# Side-chain changes in a nanobody modelled against a MoaD/ThiS family protein

The target is a MoaD/ThiS family protein from Methanomicrobiaceae, and the sequence used may be one domain of it. The site is a surface made mostly of loops, with short pieces of strand and helix. None of the binders was made or assayed, so all structures and outcomes are computed predictions.

Target sequence: MPGLRPSACDDGGDQSMKIHIRAFARFREDFGERTDLTVPDACTLPDALRELTALKGHPETLFDDDGAVKDFVLVMVGGERLAPEDRHARLLAEGDEIVIYPPVSGG

Starting nanobody: QVQLQESGGGLVQAGGSLRLSCAASGTIASFNVMGWYRQAPGKERELVAGISNRGRTRYADSVKSRFTISRDNAKNTVYLQMNSLKPEDTAVYYCAAYRRGDTITSYWGQGTQVTVSS

A model of the two together, with the target as the first chain:
């Protein structure tokens, strides 16, 4: 039996896309400033972040104990900041840039 | 400017079927991925199904095997075939479309009500 895959995305199809992760501040230390991922088409934002943590470690930095992206993780996709309630299901497009950063304490 | 318009909602008895349509005023080939979301009263909006411009589909576990998403580029329309409907499927259904790479990455329809009676 082939090994189980920890990925949240279905990889049974042969259609995949590239997305780009940029991490700022503390997240840069855990995930690197820029990471390119290959993910299945129709992958969601949480799926892509799960792949990032599978590659780089530190899932506890982005995900709570329930497996949801932590509310204080700030996320932008294509220049749009996503509220926590909108990002749990956000479908991604080929070439999307996902920016993650922690709350800042001041200007 | 792209506009999305949903149709096909209504009242149906449990076990019945409905087919939702999402017509776009621009070409749907320009979107990398399109999807159907739903929001029931008092609940957060959830993804029901997505389809990429290359035809890859994904489904929420709660609708897998009962719902089928498809697209018809010639008619510039995305469909959601909904079979074996349950009262829990009652919600406003929204079509959404996503495109890579500028300051506007999402487009939404106005929503269509689906009500499933027992």

Numbering is sequential along each chain and follows no antibody scheme. At the start, the binder's CDR2 loop faces the target around Q15 and D41, while CDR1, CDR3 and several framework residues face the target's D86–G95 stretch. Every change is made in the binder, and each variant is compared with the parent, the best design up to that point.

## CDR3 beside R90 and L91

The first variant combines Y98N and T105I in CDR3. Y98 rests against target R90 and L91, whereas T105 has no consistent partner. Predicted affinity is much lower, and the variant has no reliable pose. A small polar asparagine probably cannot cover the surface that the ring does, although T105I may share the blame. The starting design remains the parent.

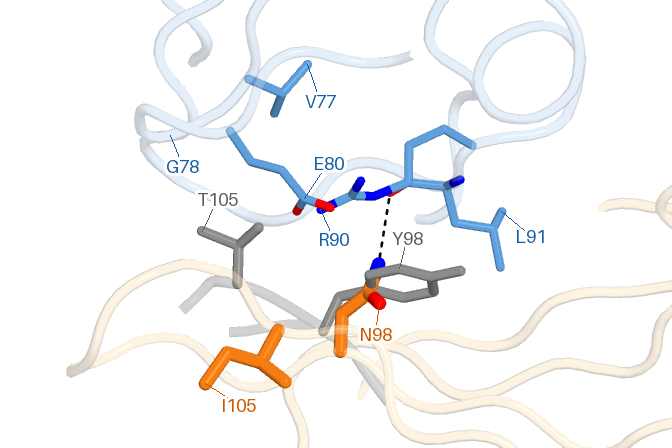
Y98N and T105I near target E80, R90 and L91, with old side chains in gray, new ones in orange and target residues in blue. These views use one predicted model apiece and draw its polar contacts as dashes; some don't hold up in repeat predictions, and the text doesn't count them.

Y98Q replaces the same ring, this time alongside T103H at a CDR3 position with no stable contact. This pair also gives much lower predicted affinity and is dropped. No dependable complex emerges, which again suggests that an amide is a poor substitute for the ring, though neither change is isolated.

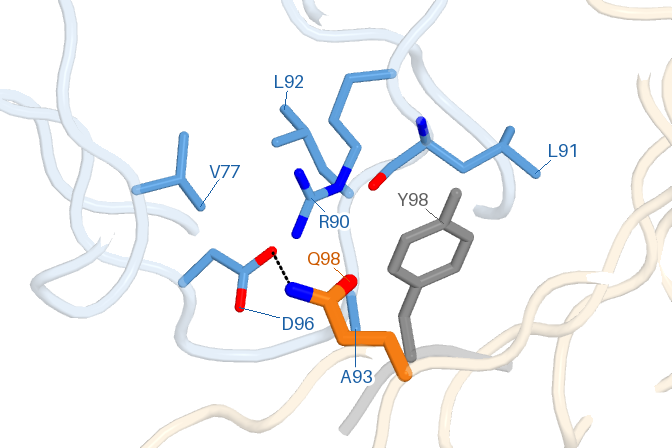
Y98Q with target R90, L91 and A93.

## CDR2 and the D41 loop

R54Y and R58G remove arginines from CDR2. R54 forms salt bridges with target D41 and E94 and hydrogen bonds with Q15 and S16, while R58 pairs with D47 and touches A42. Predicted affinity falls far below the parent's. The binder cannot be placed with confidence, plausibly because it gives up positive charges that complement this acidic surface.

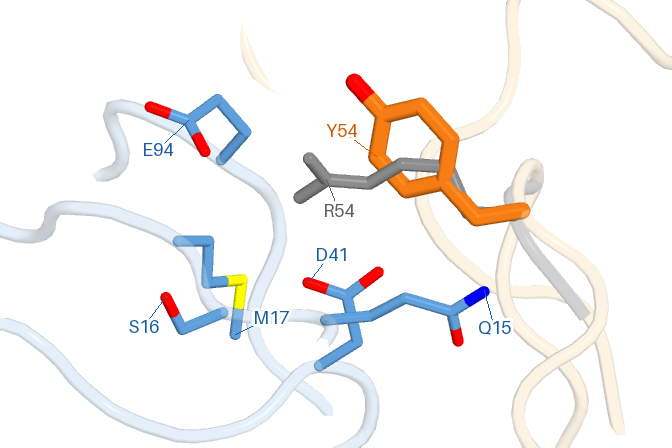
R54Y laid onto the parent's pose, with target Q15, S16, D41 and E94.

The next variant carries S52H and R56E. Binder S52 hydrogen-bonds to target D41, and R56 lies across P40 and D41 with a backbone hydrogen bond to Q15. The result is much lower predicted affinity, and the parent is kept. The pose is unresolved, but glutamate could be repelled by D41, and histidine may not fit where serine sits.

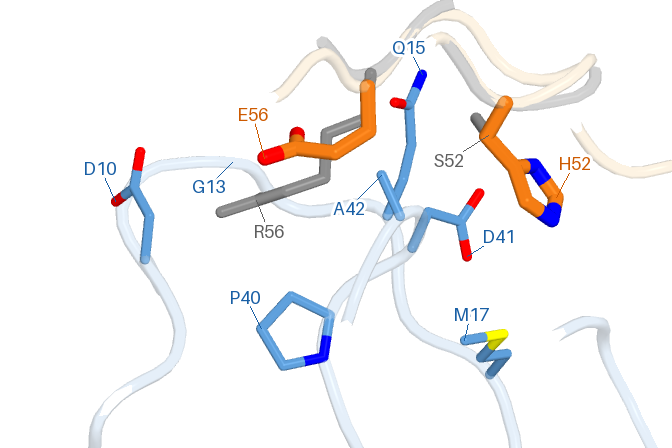
R56E and S52H laid onto the parent's pose, with target Q15, P40 and D41.

## The surface around L91 and its neighbors

Y98W, made alone, enlarges the ring that lies on target R90 and L91. Predicted affinity is essentially unchanged, so the parent keeps tyrosine. Tryptophan touches the same residues, suggesting that either ring can cover the leucine and the arginine's long side chain.

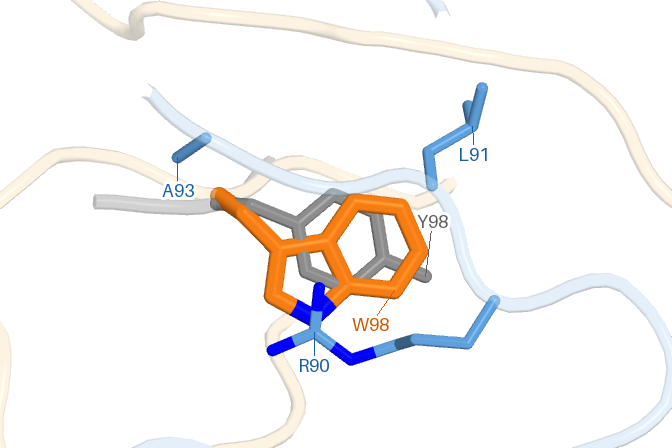
Y98W with target R90, L91 and A93.

S52F replaces the serine bonded to target D41, and R100Y replaces a CDR3 arginine resting on G95. Together they give much lower predicted affinity and are discarded. There is no trustworthy pose to inspect. Phenylalanine adds bulk and cannot hydrogen-bond to D41, a likely cost that cannot be separated from the loss of R100.

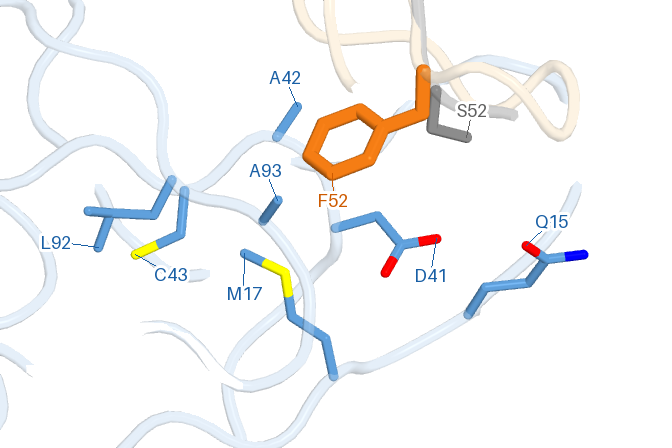
S52F with target D41, A42 and C43.

V33Y alters a CDR1 valine that sits against target A42 and L91. With this single change, predicted affinity is far lower, and valine stays. No convincing pose is found, most likely because the space is too tight for tyrosine.

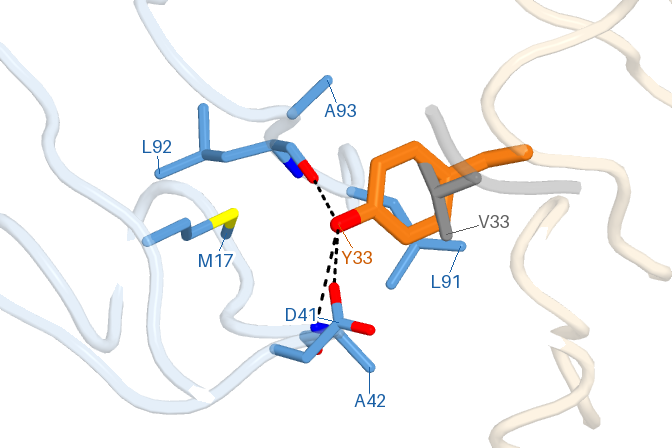
V33Y with target A42, L91 and A93.

## CDR3 and CDR1 along the R90–G95 loop

D102G removes a CDR3 aspartate that has no steady contact with the target. Predicted affinity is higher, and this variant becomes the parent. Glycine makes no lasting contact either, so contacts do not explain the gain. It may ease a turn in the loop, or the binder may benefit from carrying less negative charge toward an acidic target.

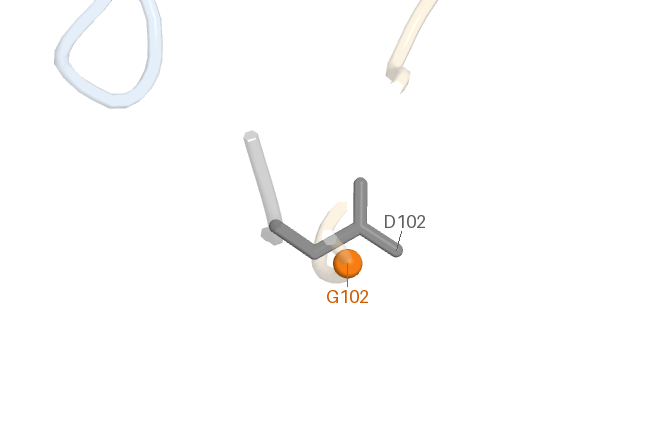
D102G with the old binder laid onto the new pose, where no target residue is close enough to be drawn.

Y98F and R100W are then made together. Y98 still covers target R90 and L91, and R100 now hydrogen-bonds to the G95 backbone as well as resting on it. The variant has much lower predicted affinity and is set aside. Its pose is uncertain. Tryptophan in place of a flexible, charged arginine is the more drastic substitution, but the missing tyrosine hydroxyl could also matter.

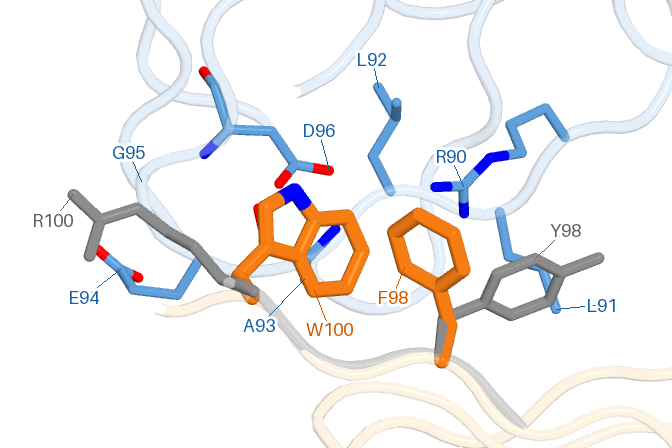
R100W and Y98F laid onto the parent's pose, with target R90, L91, E94 and G95.

V33P and Y98I replace residues that both touch target L91, with V33 also meeting A42 and Y98 meeting R90. Predicted affinity drops sharply, leaving the parent in place. P33 lies on L91 and A93, while I98 reaches only R90. Binder N32 loses its contact with A93, and binder R45 and R58 lose hydrogen bonds to H88 and A42, respectively. These scattered losses suggest that the whole binder sits less snugly.

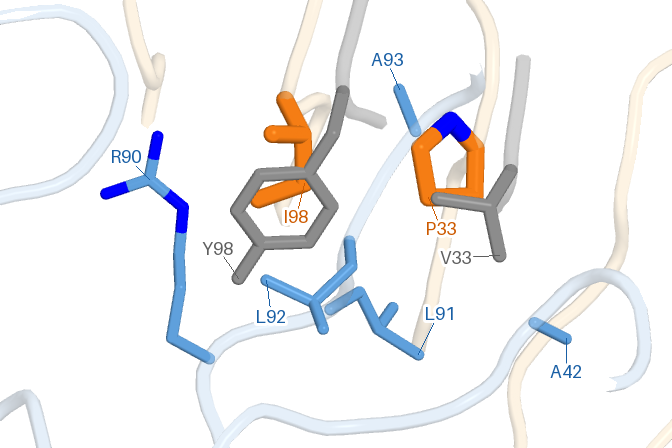
V33P and Y98I with target A42, R90, L91 and A93.

N32D adds a charge to the CDR1 residue that touches target A93. It leaves predicted affinity about level and is not adopted here. Aspartate keeps the contact, probably because it closely matches asparagine in shape.

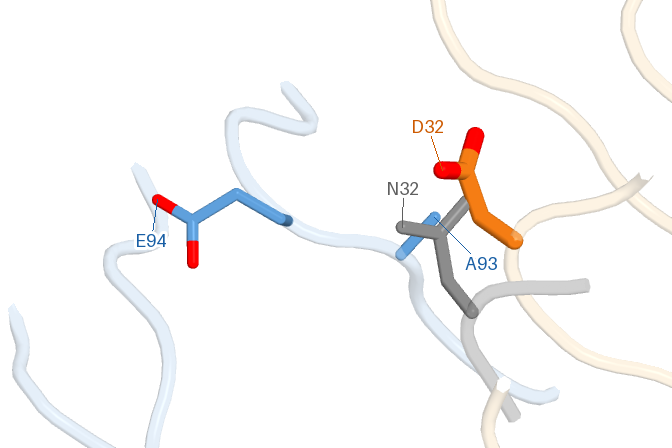
N32D with target A93 and E94.

## The CDR2 and CDR3 flanks

R54N is paired with T105Y. In this parent, R54 contacts target Q15 and S16 and forms a salt bridge with D41, while T105 hydrogen-bonds to E80. Predicted affinity is much lower, so neither change is kept. The model gives no reliable pose. Asparagine lacks arginine's reach and charge, and the bulk of tyrosine may add to the cost.

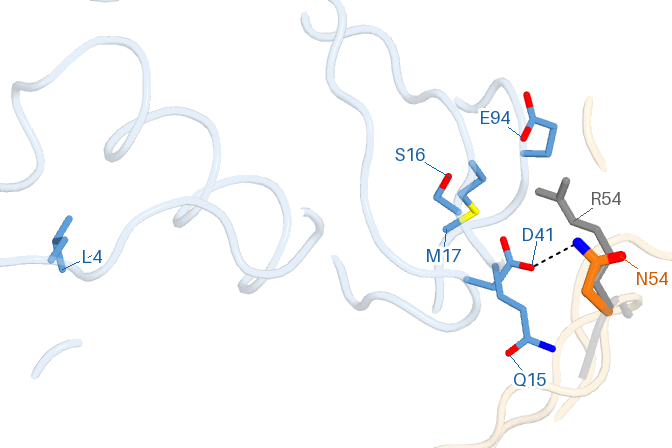
R54N with target Q15, S16, D41 and E94.

Y98W returns with T105N, changing the ring on target R90 and L91 and the threonine bonded to E80. This combination has higher predicted affinity and becomes the parent. W98 keeps the ring's contacts, and N105 only grazes G78. Binder S106 takes over the hydrogen bond to E80, and binder R58 gains contact with T44. Since Y98W alone made no difference earlier, the gain may come from T105N or from the pair resettling CDR3.

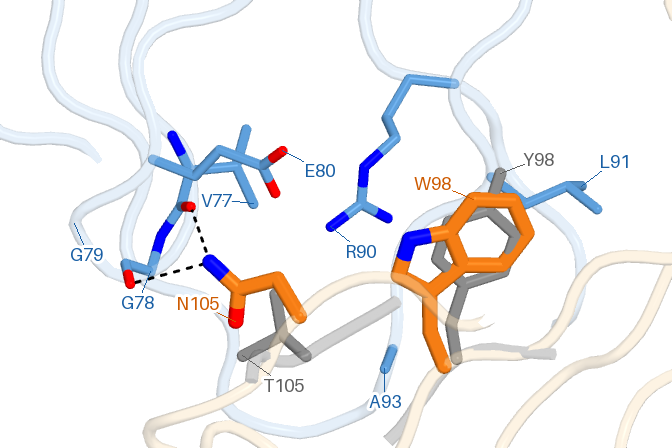
Y98W and T105N with the old binder laid onto the new pose, near target G78, E80, R90 and L91.

R56V and R58G shorten CDR2 side chains. R56 here forms a salt bridge with target D11 and lies on Q15, P40 and D41, while R58 contacts A42 and T44 and pairs with D47. Without these arginines, predicted affinity is far lower, and the parent stands. No credible pose remains, consistent with the loss of both charge pairing and packing.

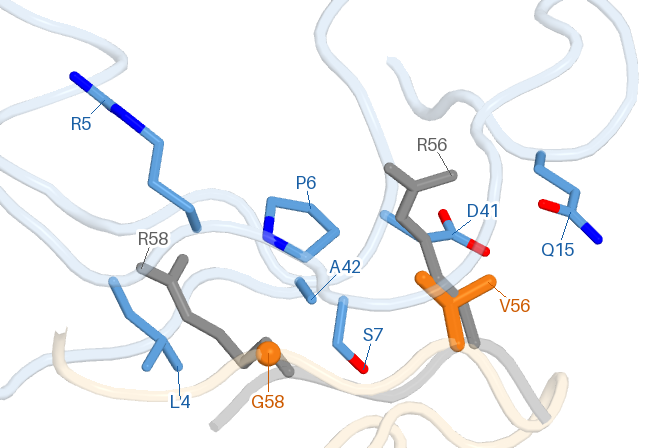
R56V and R58G with target Q15, D41 and A42.

## The rim near E94 and G78

N32D is now combined with I104S in CDR3. N32 touches target A93 and E94 and hydrogen-bonds to the E94 backbone, whereas I104 has no regular partner. Predicted affinity is higher, and both changes carry forward. D32 retains the asparagine's contacts, S104 forms a backbone-to-backbone hydrogen bond with G78, and binder R54 regains its salt bridge with E94. Serine may let the loop approach G78 more closely. N32D was neutral in an earlier parent, which points toward I104S without proving it responsible.

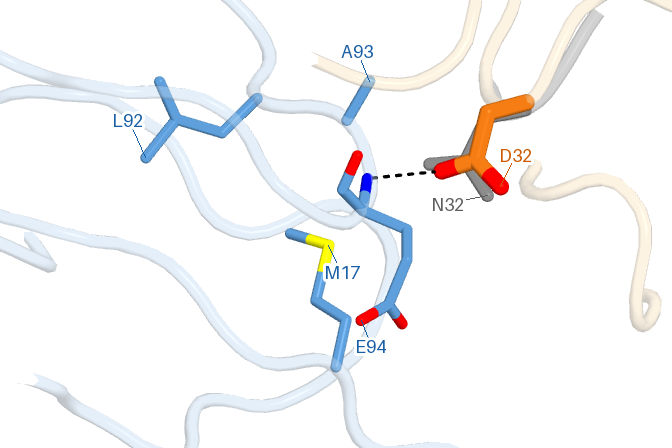
N32D with target L92, A93 and E94.

T103I replaces a CDR3 threonine that just brushes target G78. Predicted affinity stays about the same, and threonine is retained. Isoleucine finds no stable partner, so this side chain probably contributes little.

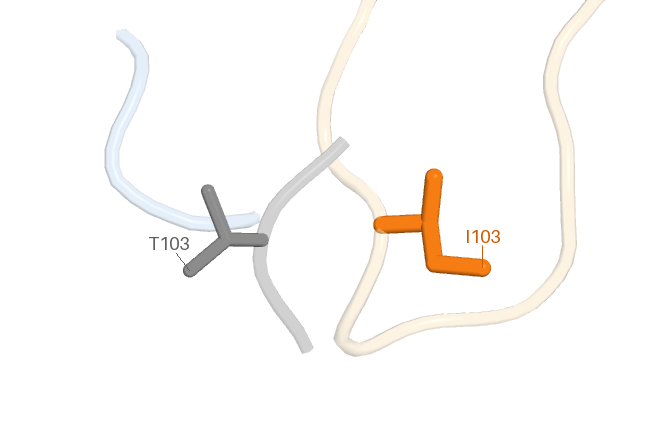
T103I with the old binder laid onto the new pose, where no target residue is close enough to be drawn.

W98Y and N105T restore the starting residues at these positions. W98 lies on target R90 and L91, and N105 now has no persistent contact. The reversal gives lower predicted affinity and is not kept. Y98 touches the same residues as tryptophan, and T105 has no steady partner, so contacts do not explain the loss. It does agree with the earlier gain from the opposite pair of changes.

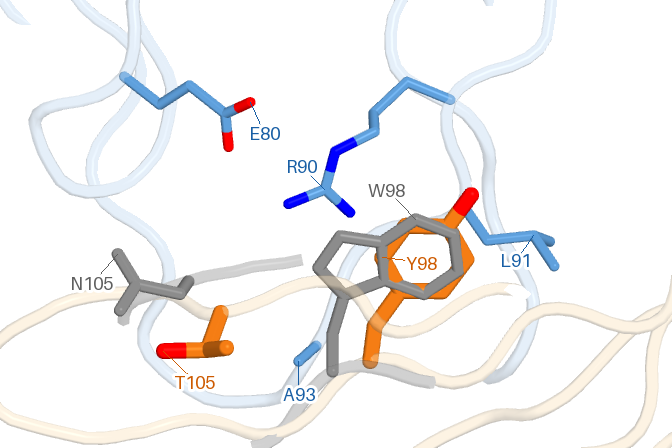
W98Y and N105T with target E80, R90 and L91.

## Small residues facing L91 and E80

V33Y is combined with G50Y in CDR2. V33 now sits on target L91 and A93, and G50 lightly touches L91. Predicted affinity is much lower, and the parent is unchanged. The pose is unreliable, probably through crowding around L91. V33Y was already very costly alone, so this says little about G50Y.

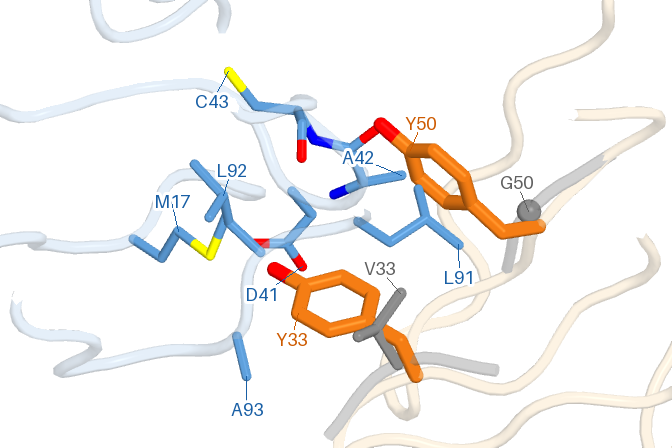
V33Y and G50Y laid onto the parent's pose, with target A42, L91 and A93.

G35N changes a CDR1 glycine that skims target L91, and S106E changes the CDR3 serine hydrogen-bonded to E80. The pair has far lower predicted affinity and is rejected. No pose is well supported. Glutamate may be repelled by E80, asparagine may crowd L91, or both.

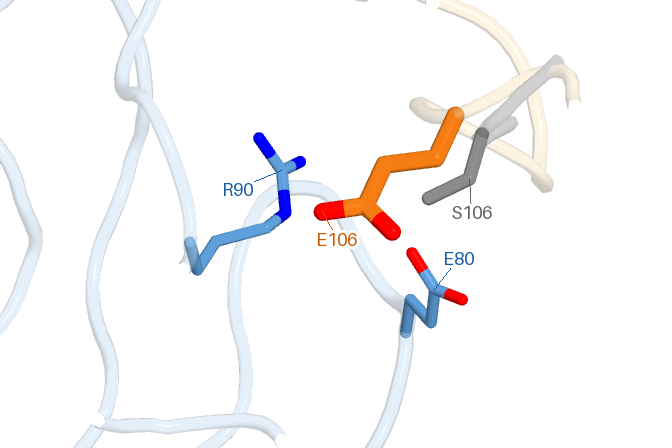
S106E laid onto the parent's pose, with target E80 and R90.

## The complex as a whole

The best design carries N32D, Y98W, D102G, I104S and T105N. Its predicted affinity is much higher than that of the starting nanobody, and its interface is modelled with confidence.

Final nanobody: QVQLQESGGGLVQAGGSLRLSCAASGTIASFDVMGWYRQAPGKERELVAGISNRGRTRYADSVKSRFTISRDNAKNTVYLQMNSLKPEDTAVYYCAAWRRGGTSNSYWGQGTQVTVSS

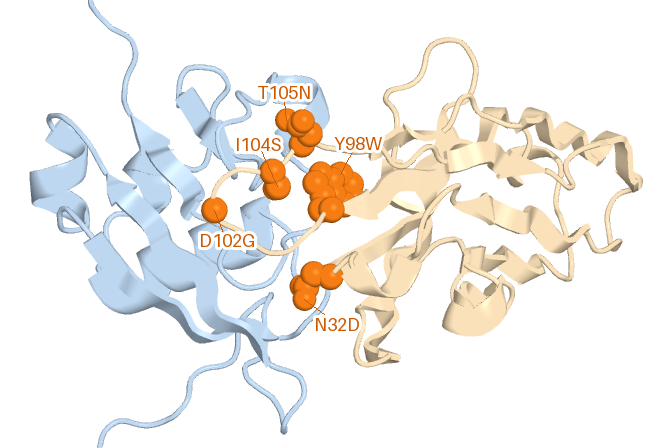
The final complex, with the target in pale blue, the binder in pale orange and side chains that differ from the start as orange spheres.

## What the target wants from a binder

The predictions favor close nonpolar packing around target L91. Binder position 98 suits a large ring against R90 and L91, with tryptophan preferred when paired with N105, while position 33 suits a compact valine. Binder Y37 and L47 complete this patch and R45 pairs with target D86, although these framework residues were never varied.

On the acidic side, the predictions favor keeping binder R54, R56 and R58 toward target D41, E94 and D47, with a small hydrogen-bonding S52 beside D41. Binder R100, next to target E94, also appears worth keeping. The evidence for these positions comes entirely from paired changes.

The modelled gains come with small or polar residues in CDR3: G102, S104 and N105. In the final model, the backbones of binder G101 and S104 bond to target E94 and G78, respectively, and binder S106 bonds to E80. Position 32 accepts asparagine or aspartate, and position 103 accepts threonine or isoleucine.

The clearest change to avoid is tyrosine at binder position 33. With less certainty, the predictions also disfavor bulk at 35 or 52, nonaromatic residues at 98, loss of the CDR2 arginines, and glutamate at 56 or 106, where it would face the target's own acidic residues.